Interviewer: The target is an ankyrin repeat domain-containing protein from Mytilus galloprovincialis.

Target sequence: MSFITELKLKMISSRKKLVLRKYQAQDEKTFNRNSIDYDIFLQLMKAINVCNFELAKLLLTSDIVNAQDASGATPIIAACRNCPRDKENEGIVFVDFLINKGAFLDLYDNNKKTAYDFAENNGLHNIKTHIALASNYQAVQQCF

Starting antibody Fv: VH: QVQLQESGPGLVAPSQSLSITCTVSGFPRTIYFDNWVRQPPGKGLEWLGMIRPSGSTNYNSALKSRLSISKDNSKSQVFLKMNSLHTDDTARYYCARFGLVSGSYWGQGTTVTVSS VL: DIVLTQSPASLSASVGETVTITCRASGNVNNFLAWYQQKQGKSPQLLVYYASYLEDGVPSRFSGSGSGTQYSLKINSLQPDDFGSYYCQHRSDLSVTFGGGTKLEIK

Here is the predicted structure of the unmutated complex.
């Protein structure tokens, strides 16, 4: 219980050219805290990459929901990239959770692929439709 | 903490029209559809129709000819209009926001009695 | 149009019993199915979404299961607060449908 709460601590930027580009502010004084927050993001992305969405939900914070790893992937991009078709039911619930936590749908990885692009390419039709509807909702919300 | 509140006429004569306003505060981050649902006394829930964020609508096919749903985003309001009322339209009318996967937000409902 | 057939229409049970309510869809609803509890005089309250996921704050003695056209809500170890009406619901971007309801009464 308490160590899970500690793993959810607010992420502080840590160095590395591979991950956390948007949240990175490196200095040697923050290395230990950055290591903990960077470790939380690494654990989050590892959990997503093996489709452990229950653990991923516990690790997610508002500070890392839109963080990008070395490949440019955000958590929602990674979810769509790594989710096999036979886990789409679990995947759509996690994607819905990420959107509720403020996941941006228009960010690209380093190959200029969005979460929608990965869902489409991987045959994740329900996730793709959900992302498309959410993107339209976000566009309407911006106008008002 | 999405909150919905219905405001309606209470008592309406047969053959007249019903107009109900849903005032919404708070917004979920995920997609949602604004819906109208009614429940006659002692009976089950009946979906009437929805309005999407785009403003497009779909209706219960059995009631479609009598229903109109619209909204005013600047006032955070959703409107239901039902024409040609019958006494069996007496019900509690709810506005509700549903997501596709998660999310369910209901008003308290407003009772409409259709009586001569 | 999807039609949801809910059974039983009414059910009497004692505190501590386990009950199951079923919901059959006229076509595949792809797990876009929710379960609600409604207490007399109150708005419906979400229990389960996407067939088997519990809404926050719902006791773990509730569980949803099923796929395709066949879905169930199970209530283990009934408590006095569990008596009321239960509805299944299908959701899509085109329509919403409710089952006919199940009234769960204390025996």
């Amino acid at each position: 219980m308490s160590f899970i709460t500690e793993l959810k601590l607010k992420m502080i930027s840590s160095r590395k050219k591979l991950v956390l580009r948007k949240y990175q502010a490196q200095d040697e004084k923050t290395f230990n805290r950055n290591s903990i927050d960077y470790d939380i993001f690494l654990q989050l992305m590892k959990a997503i990459n093996v489709c452990n969405f229950e653990l991923a939900k516990l690790l997610l914070t508002s500070d890392i929901v839109n963080a990008q790893d070395a490949s440019g992937a955000t958590p929602i991009i990674a979810a769509c990239r790594n989710c096999p078709r036979d886990k789409e039911n679990e995947g759509i619930v996690f994607v819905d959770f990420l959107i509720n936590k403020g996941a941006f749908l228009d960010l690209y990885d380093n190959n200029k692929k969005t979460a929608y692009d990965f869902a489409e390419n991987n045959g994740l039709h329900n996730i793709k439709t959900h992302i498309a509807l959410a993107s339209n909702y976000q566009a309407v919300q911006q106008c008002f | 903490q999405v909150q919905l509140q219905e405001s309606g006429p209470g008592l309406v004569a047969p053959s007249q029209s019903l107009s109900i306003t849903c005032t919404v505060s708070g917004f979920p981050r995920t997609i949602y559809f604004d819906n109208w649902v009614r429940q006659p006394p002692g009976k089950g829930l009946e979906w009437l129709g929805m309005i999407r964020p785009s403003g497009s609508t779909n209706y219960n096919s059995a009631l479609k000819s009598r229903l109109s749903i619209s909204k005013d985003n600047s006032k955070s309001q959703v409107f239901l209009k039902m024409n040609s009322l019958h006494t069996d339209d007496t019900a509690r009318y709810y506005c509700a926001r549903f997501g596709l996967v998660s999310g369910s937000y209901w008003g308290q409902g407003t009772t409409v009695t259709v009586s001569s | 149009d999807i039609v949801l057939t809910q059974s039983p229409a009414s059910l009497s049970a004692s505190v501590g019993e386990t009950v199951t309510i079923t919901c059959r869809a006229s076509g595949n609803v792809n797990n876009f199915l929710a379960w609600y509890q409604q207490k007399q005089g109150k708005s419906p309250q979400l229990l389960v979404y996407y067939a088997s996921y519990l809404e926050d704050g719902v006791p773990s003695r509730f569980s949803g299961s099923g796929s395709g056209t066949q879905y169930s809500l199970k209530i283990n170890s009934l408590q006095p607060d569990d008596f009321g009406s239960y509805y299944c619901q299908h959701r899509s971007d085109l329509s919403v449908t409710f089952g006919g309801g199940t009234k769960l009464e204390i025996k």

Designer: Every structure and outcome here is a computed prediction, not a measurement.

Interviewer: Numbering each chain sequentially, the first variant pairs VH R29A with VL Y50R. The arginine touches target N100, while the tyrosine hydrogen-bonds to target N89 and lies against I92 and V93. What happens to affinity?

Designer: Predicted affinity falls sharply. The model cannot place the binder reliably, so there are no new contacts to read, and either swap could be responsible.

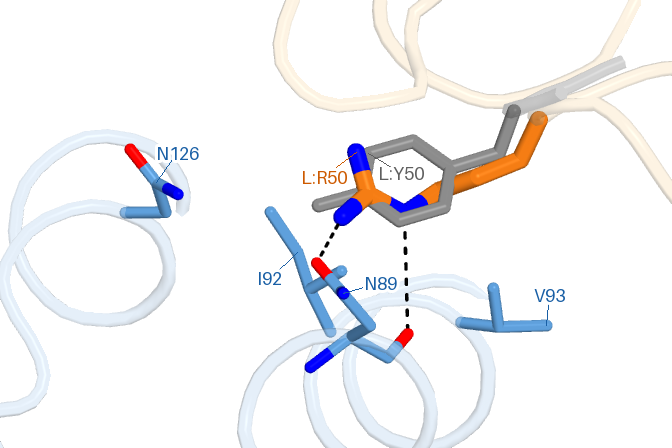
VL Y50R near target N89, I92, V93 and N126, with the old side chain gray, the new one orange and target residues blue. The close-ups each come from a single predicted structure, whose polar contacts are dashed; some don't hold up in repeat predictions, and the text doesn't count them.

Interviewer: VL F32 rests against target I92 and N126. After VL F32T, is binding more or less avid?

Designer: Less avid, the prediction suggests. Threonine makes no lasting contact, and VH V101 loses target I92 and H130. The ring probably helps seat the neighbouring loop too.

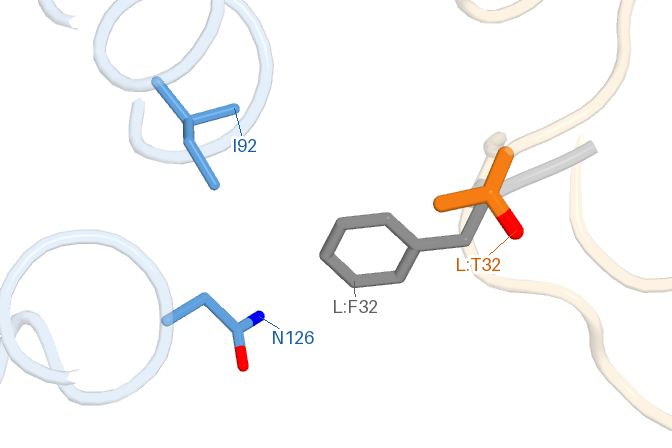
VL F32T beside target I92 and N126.

Interviewer: Do VH R29S and VL F32W, changing those same contacts with target N100, I92 and N126, favour complex formation?

Designer: It is strongly disfavoured in the model, with no dependable arrangement emerging. Serine may be too short or tryptophan too bulky, but I cannot separate them.

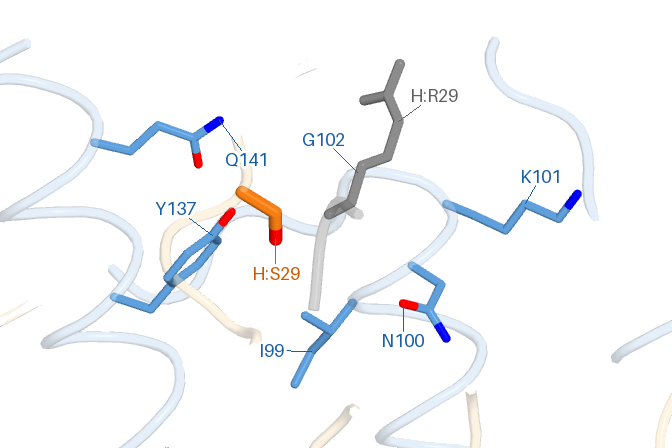
VH R29S overlaid on the earlier pose, near target I99, N100 and Y137.

Interviewer: VH S102 hydrogen-bonds to target D96, and VL Y53 touches target V93. How would you classify VH S102Q with VL Y53F?

Designer: Affinity-enhancing, by prediction, and it becomes the best design so far. Glutamine keeps the D96 bond and adds one to the target's V93 backbone. Phenylalanine spreads across target N89, E90 and V93, perhaps settling closer without its hydroxyl. VH F33 and VH R52 also reach target Y137, though VL Y50 loses its hydrogen bond. Neither swap earns sole credit.

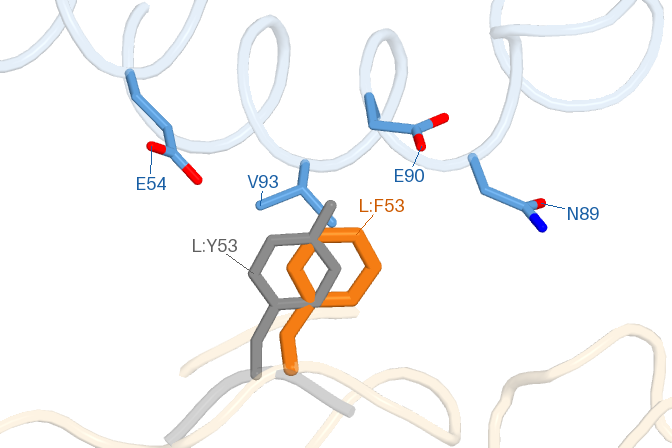
VL Y53F among target E54, N89, E90 and V93.

Interviewer: On that design, VH I31 touches target A134 and Y137, and VL D93 touches target L133. Are VH I31F and VL D93L likely to make it stickier?

Designer: No, it is predicted to be far less sticky. Both new side chains touch only target L133, so VH position 31 gives up its former partners. Adding hydrophobic surface evidently guarantees nothing.

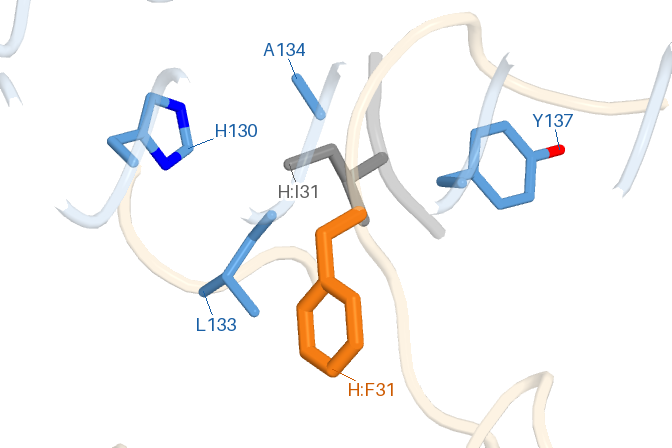
VH I31F near target H130, L133, A134 and Y137.

Interviewer: VH S54 just grazes target Y137 and V140. What does VH S54N do to affinity?

Designer: Predicted affinity rises, making this the best design so far. Asparagine sits against target V140, so its extra length plausibly closes a small gap.

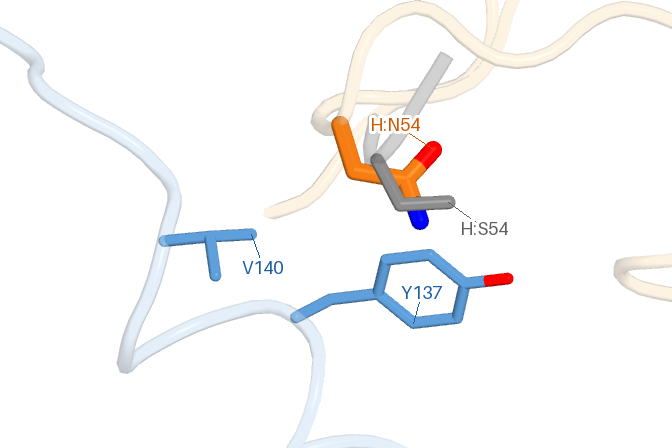
VH S54N beside target Y137 and V140.

Interviewer: VH F33 contacts target Y137, and VH V101 contacts target D96. Is binding more or less avid with VH F33V and VH V101K?

Designer: Much less avid, the model suggests, and it finds no trustworthy placement. Lysine beside aspartate sounds attractive, but it may not fit there, and the other swap removes an aromatic partner for target Y137.

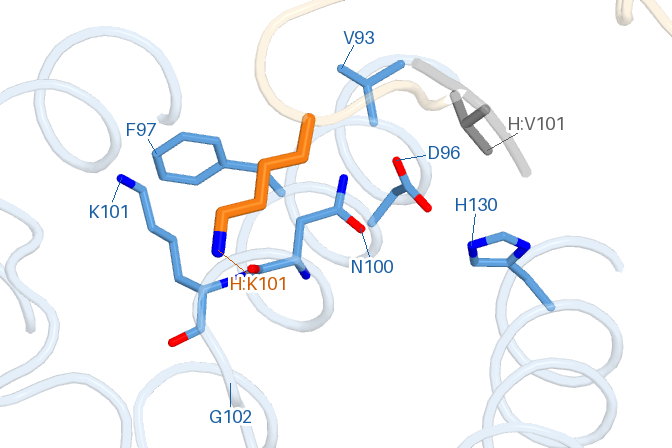
VH V101K overlaid on the earlier pose, near target V93, D96, F97 and H130.

Interviewer: VH R52 leans on target Y137. VL D93 now hydrogen-bonds to that tyrosine and touches target L133. Do VH R52I and VL D93N favour the complex?

Designer: The prediction strongly disfavours it. Isoleucine still meets Y137, but asparagine keeps only L133, and VH L100 loses its own contact with that leucine. Aspartate's charge may make it the better acceptor for the tyrosine hydroxyl, though losing arginine could matter too.

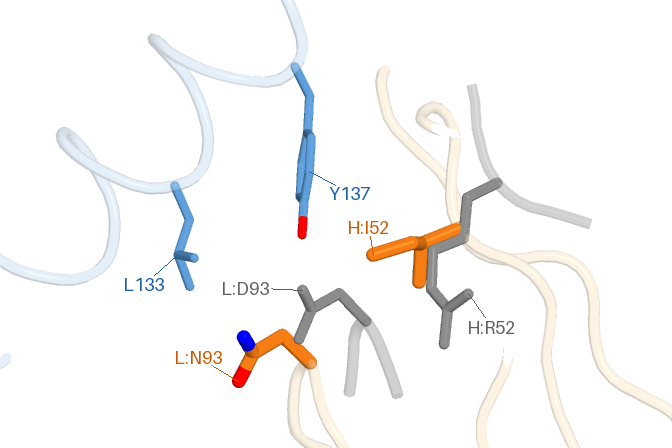
VL D93N and VH R52I near target L133 and Y137.

Interviewer: How would you classify VL Y50V with VL D93R? The tyrosine covers target N89, I92 and V93, and the aspartate holds target L133 and Y137.

Designer: Strongly affinity-reducing in the model, with no credible docking. Losing the ring, reversing the charge, or both could explain it.

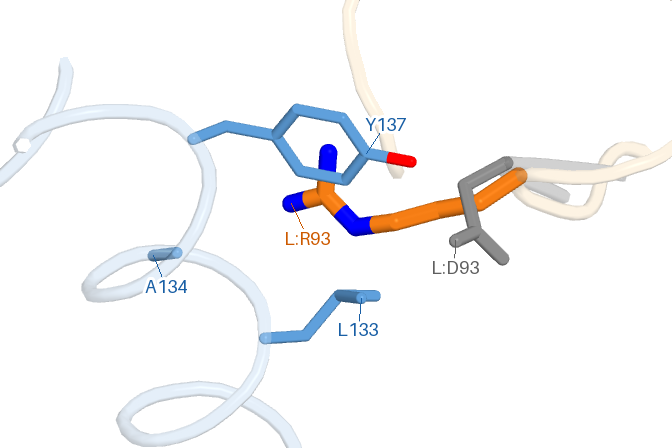
VL D93R overlaid on the earlier pose, near target L133, A134 and Y137.

Interviewer: VH N54 touches target V140, and VL F53 spans target N89, E90 and V93. Would VH N54F with VL F53M be stickier?

Designer: No, the expectation is far less sticky. Yet methionine keeps the same partners, and the new phenylalanine reaches target N136, Y137 and V140. The contacts do not explain this result.

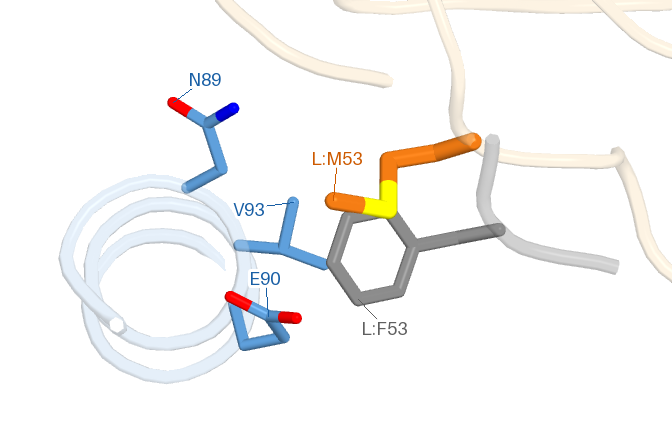
VL F53M beside target N89, E90 and V93.

Interviewer: VH P53 sits against target Y137 and Q141. What happens to affinity with VH P53H plus VL F53V, which replaces that ring over target N89, E90 and V93?

Designer: Computed affinity drops steeply. Histidine keeps only Y137, and valine only V93. The binder shifts, and VH F33 and VH R52 lose target Y137. Both ends of the interface may have lost support.

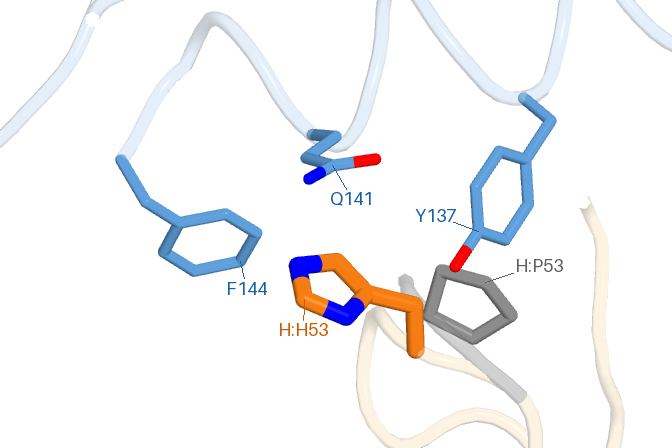
VH P53H near target Y137, Q141 and F144.

Interviewer: VH I31 now touches target A134, Y137 and Q138, while VH Q102 only brushes target V93, D96, F97 and N100. After VH I31F and VH Q102S, is binding more or less avid?

Designer: More avid, the prediction suggests, so this is the best design so far. Phenylalanine lies across target I99, H130, L133, A134 and Y137, a largely hydrophobic patch that should suit a ring. The restored serine hydrogen-bonds to target D96. The earlier setback with VH I31F may therefore reflect VL D93L or the different background.

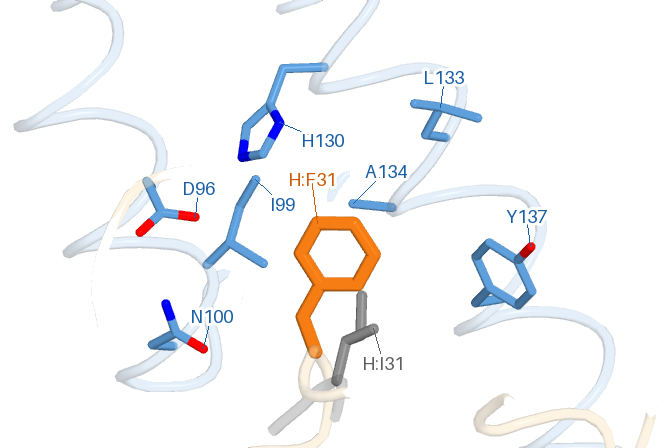
VH I31F among target I99, H130, L133, A134 and Y137.

Interviewer: VL Y50 still covers target N89, I92 and V93. Does VL Y50W favour or disfavour the complex?

Designer: Neither; predicted formation is about the same, and the tyrosine stays. Tryptophan covers the same residues and hydrogen-bonds to N89, so either large ring seems to serve.

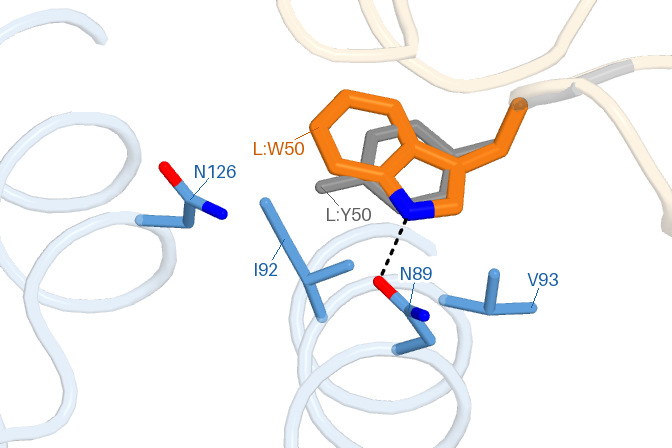
VL Y50W beside target N89, I92, V93 and N126.

Interviewer: Classify VL Y50Q, at that same site, together with VH N54R, where the asparagine now touches target Y137 and V140.

Designer: Affinity-reducing, as modelled. Glutamine hydrogen-bonds to target N89 but loses I92, and arginine keeps only V140. The binder moves, taking VH F31 off target I99 and A134. The new hydrogen bonds apparently do not repay the lost packing.

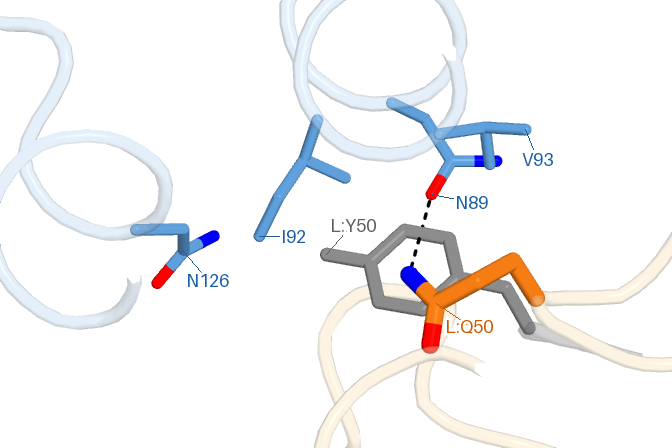
VL Y50Q near target N89, I92, V93 and N126.

Interviewer: Is VH R52Y, replacing the arginine against target Y137, likely to make the binder stickier?

Designer: No, it is predicted to be much less sticky. Tyrosine finds no stable partner, VH F33 loses target Y137, and VH F31 loses target I99. The long, flexible arginine may help organise this region in a way the ring cannot.

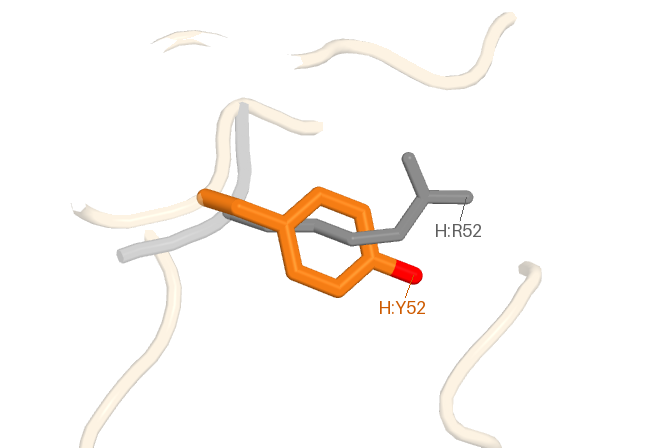
VH R52Y with the old binder overlaid on the new pose, and no target residue close enough to draw.

Interviewer: VH F98 has no consistent target contact, while VL D93 touches target L133 and hydrogen-bonds to Y137. What do VH F98L and VL D93P do to affinity?

Designer: Predicted affinity falls a long way. The leucine also stays clear of the target, and proline keeps only L133. The lost Y137 bond is a plausible cause, though either swap might reshape its loop.

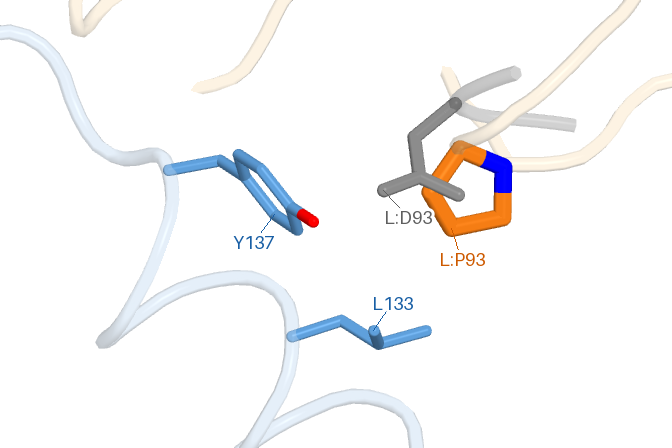
VL D93P beside target L133 and Y137.

Interviewer: Which design is best overall?

Designer: The one carrying VH I31F, VH S54N and VL Y53F, with VH S102 restored. It is predicted to bind far better than the start, with a confidently modelled interface.

Final sequence: VH: QVQLQESGPGLVAPSQSLSITCTVSGFPRTFYFDNWVRQPPGKGLEWLGMIRPNGSTNYNSALKSRLSISKDNSKSQVFLKMNSLHTDDTARYYCARFGLVSGSYWGQGTTVTVSS VL: DIVLTQSPASLSASVGETVTITCRASGNVNNFLAWYQQKQGKSPQLLVYYASFLEDGVPSRFSGSGSGTQYSLKINSLQPDDFGSYYCQHRSDLSVTFGGGTKLEIK

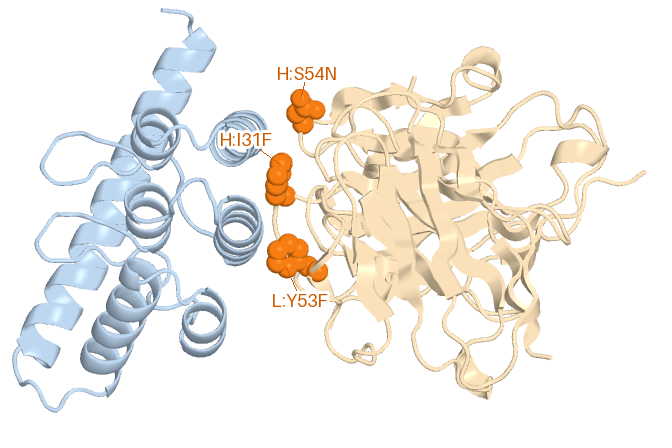
The final complex, with the target pale blue, the binder pale orange and side chains that differ from the start as orange spheres.

Interviewer: What does this target want from a binder?

Designer: The predictions favour covering two helical patches. Around target I92 and V93, they favour aromatic rings: VL F32, tyrosine or tryptophan at VL 50, and VL F53. Compact VH V101 sits alongside, with VH S102 hydrogen-bonding to target D96.

Around target L133 and Y137, they favour VH F31 on the hydrophobic surface, with VH F33, VH R52 and VH P53 gathered about the tyrosine and VL D93 hydrogen-bonding to it. At the edges, modestly sized VH N54 meets target V140, and VH R29 meets target N100.

They argue most directly against shrinking VL F32 to threonine or putting tyrosine at VH 52. Every variant replacing VL D93 or VH R29, or removing the ring at VL 50 or VL 53, also fares worse, although each includes another swap. Extra contacts alone are a poor guide, especially when they come at the cost of the cluster around target Y137.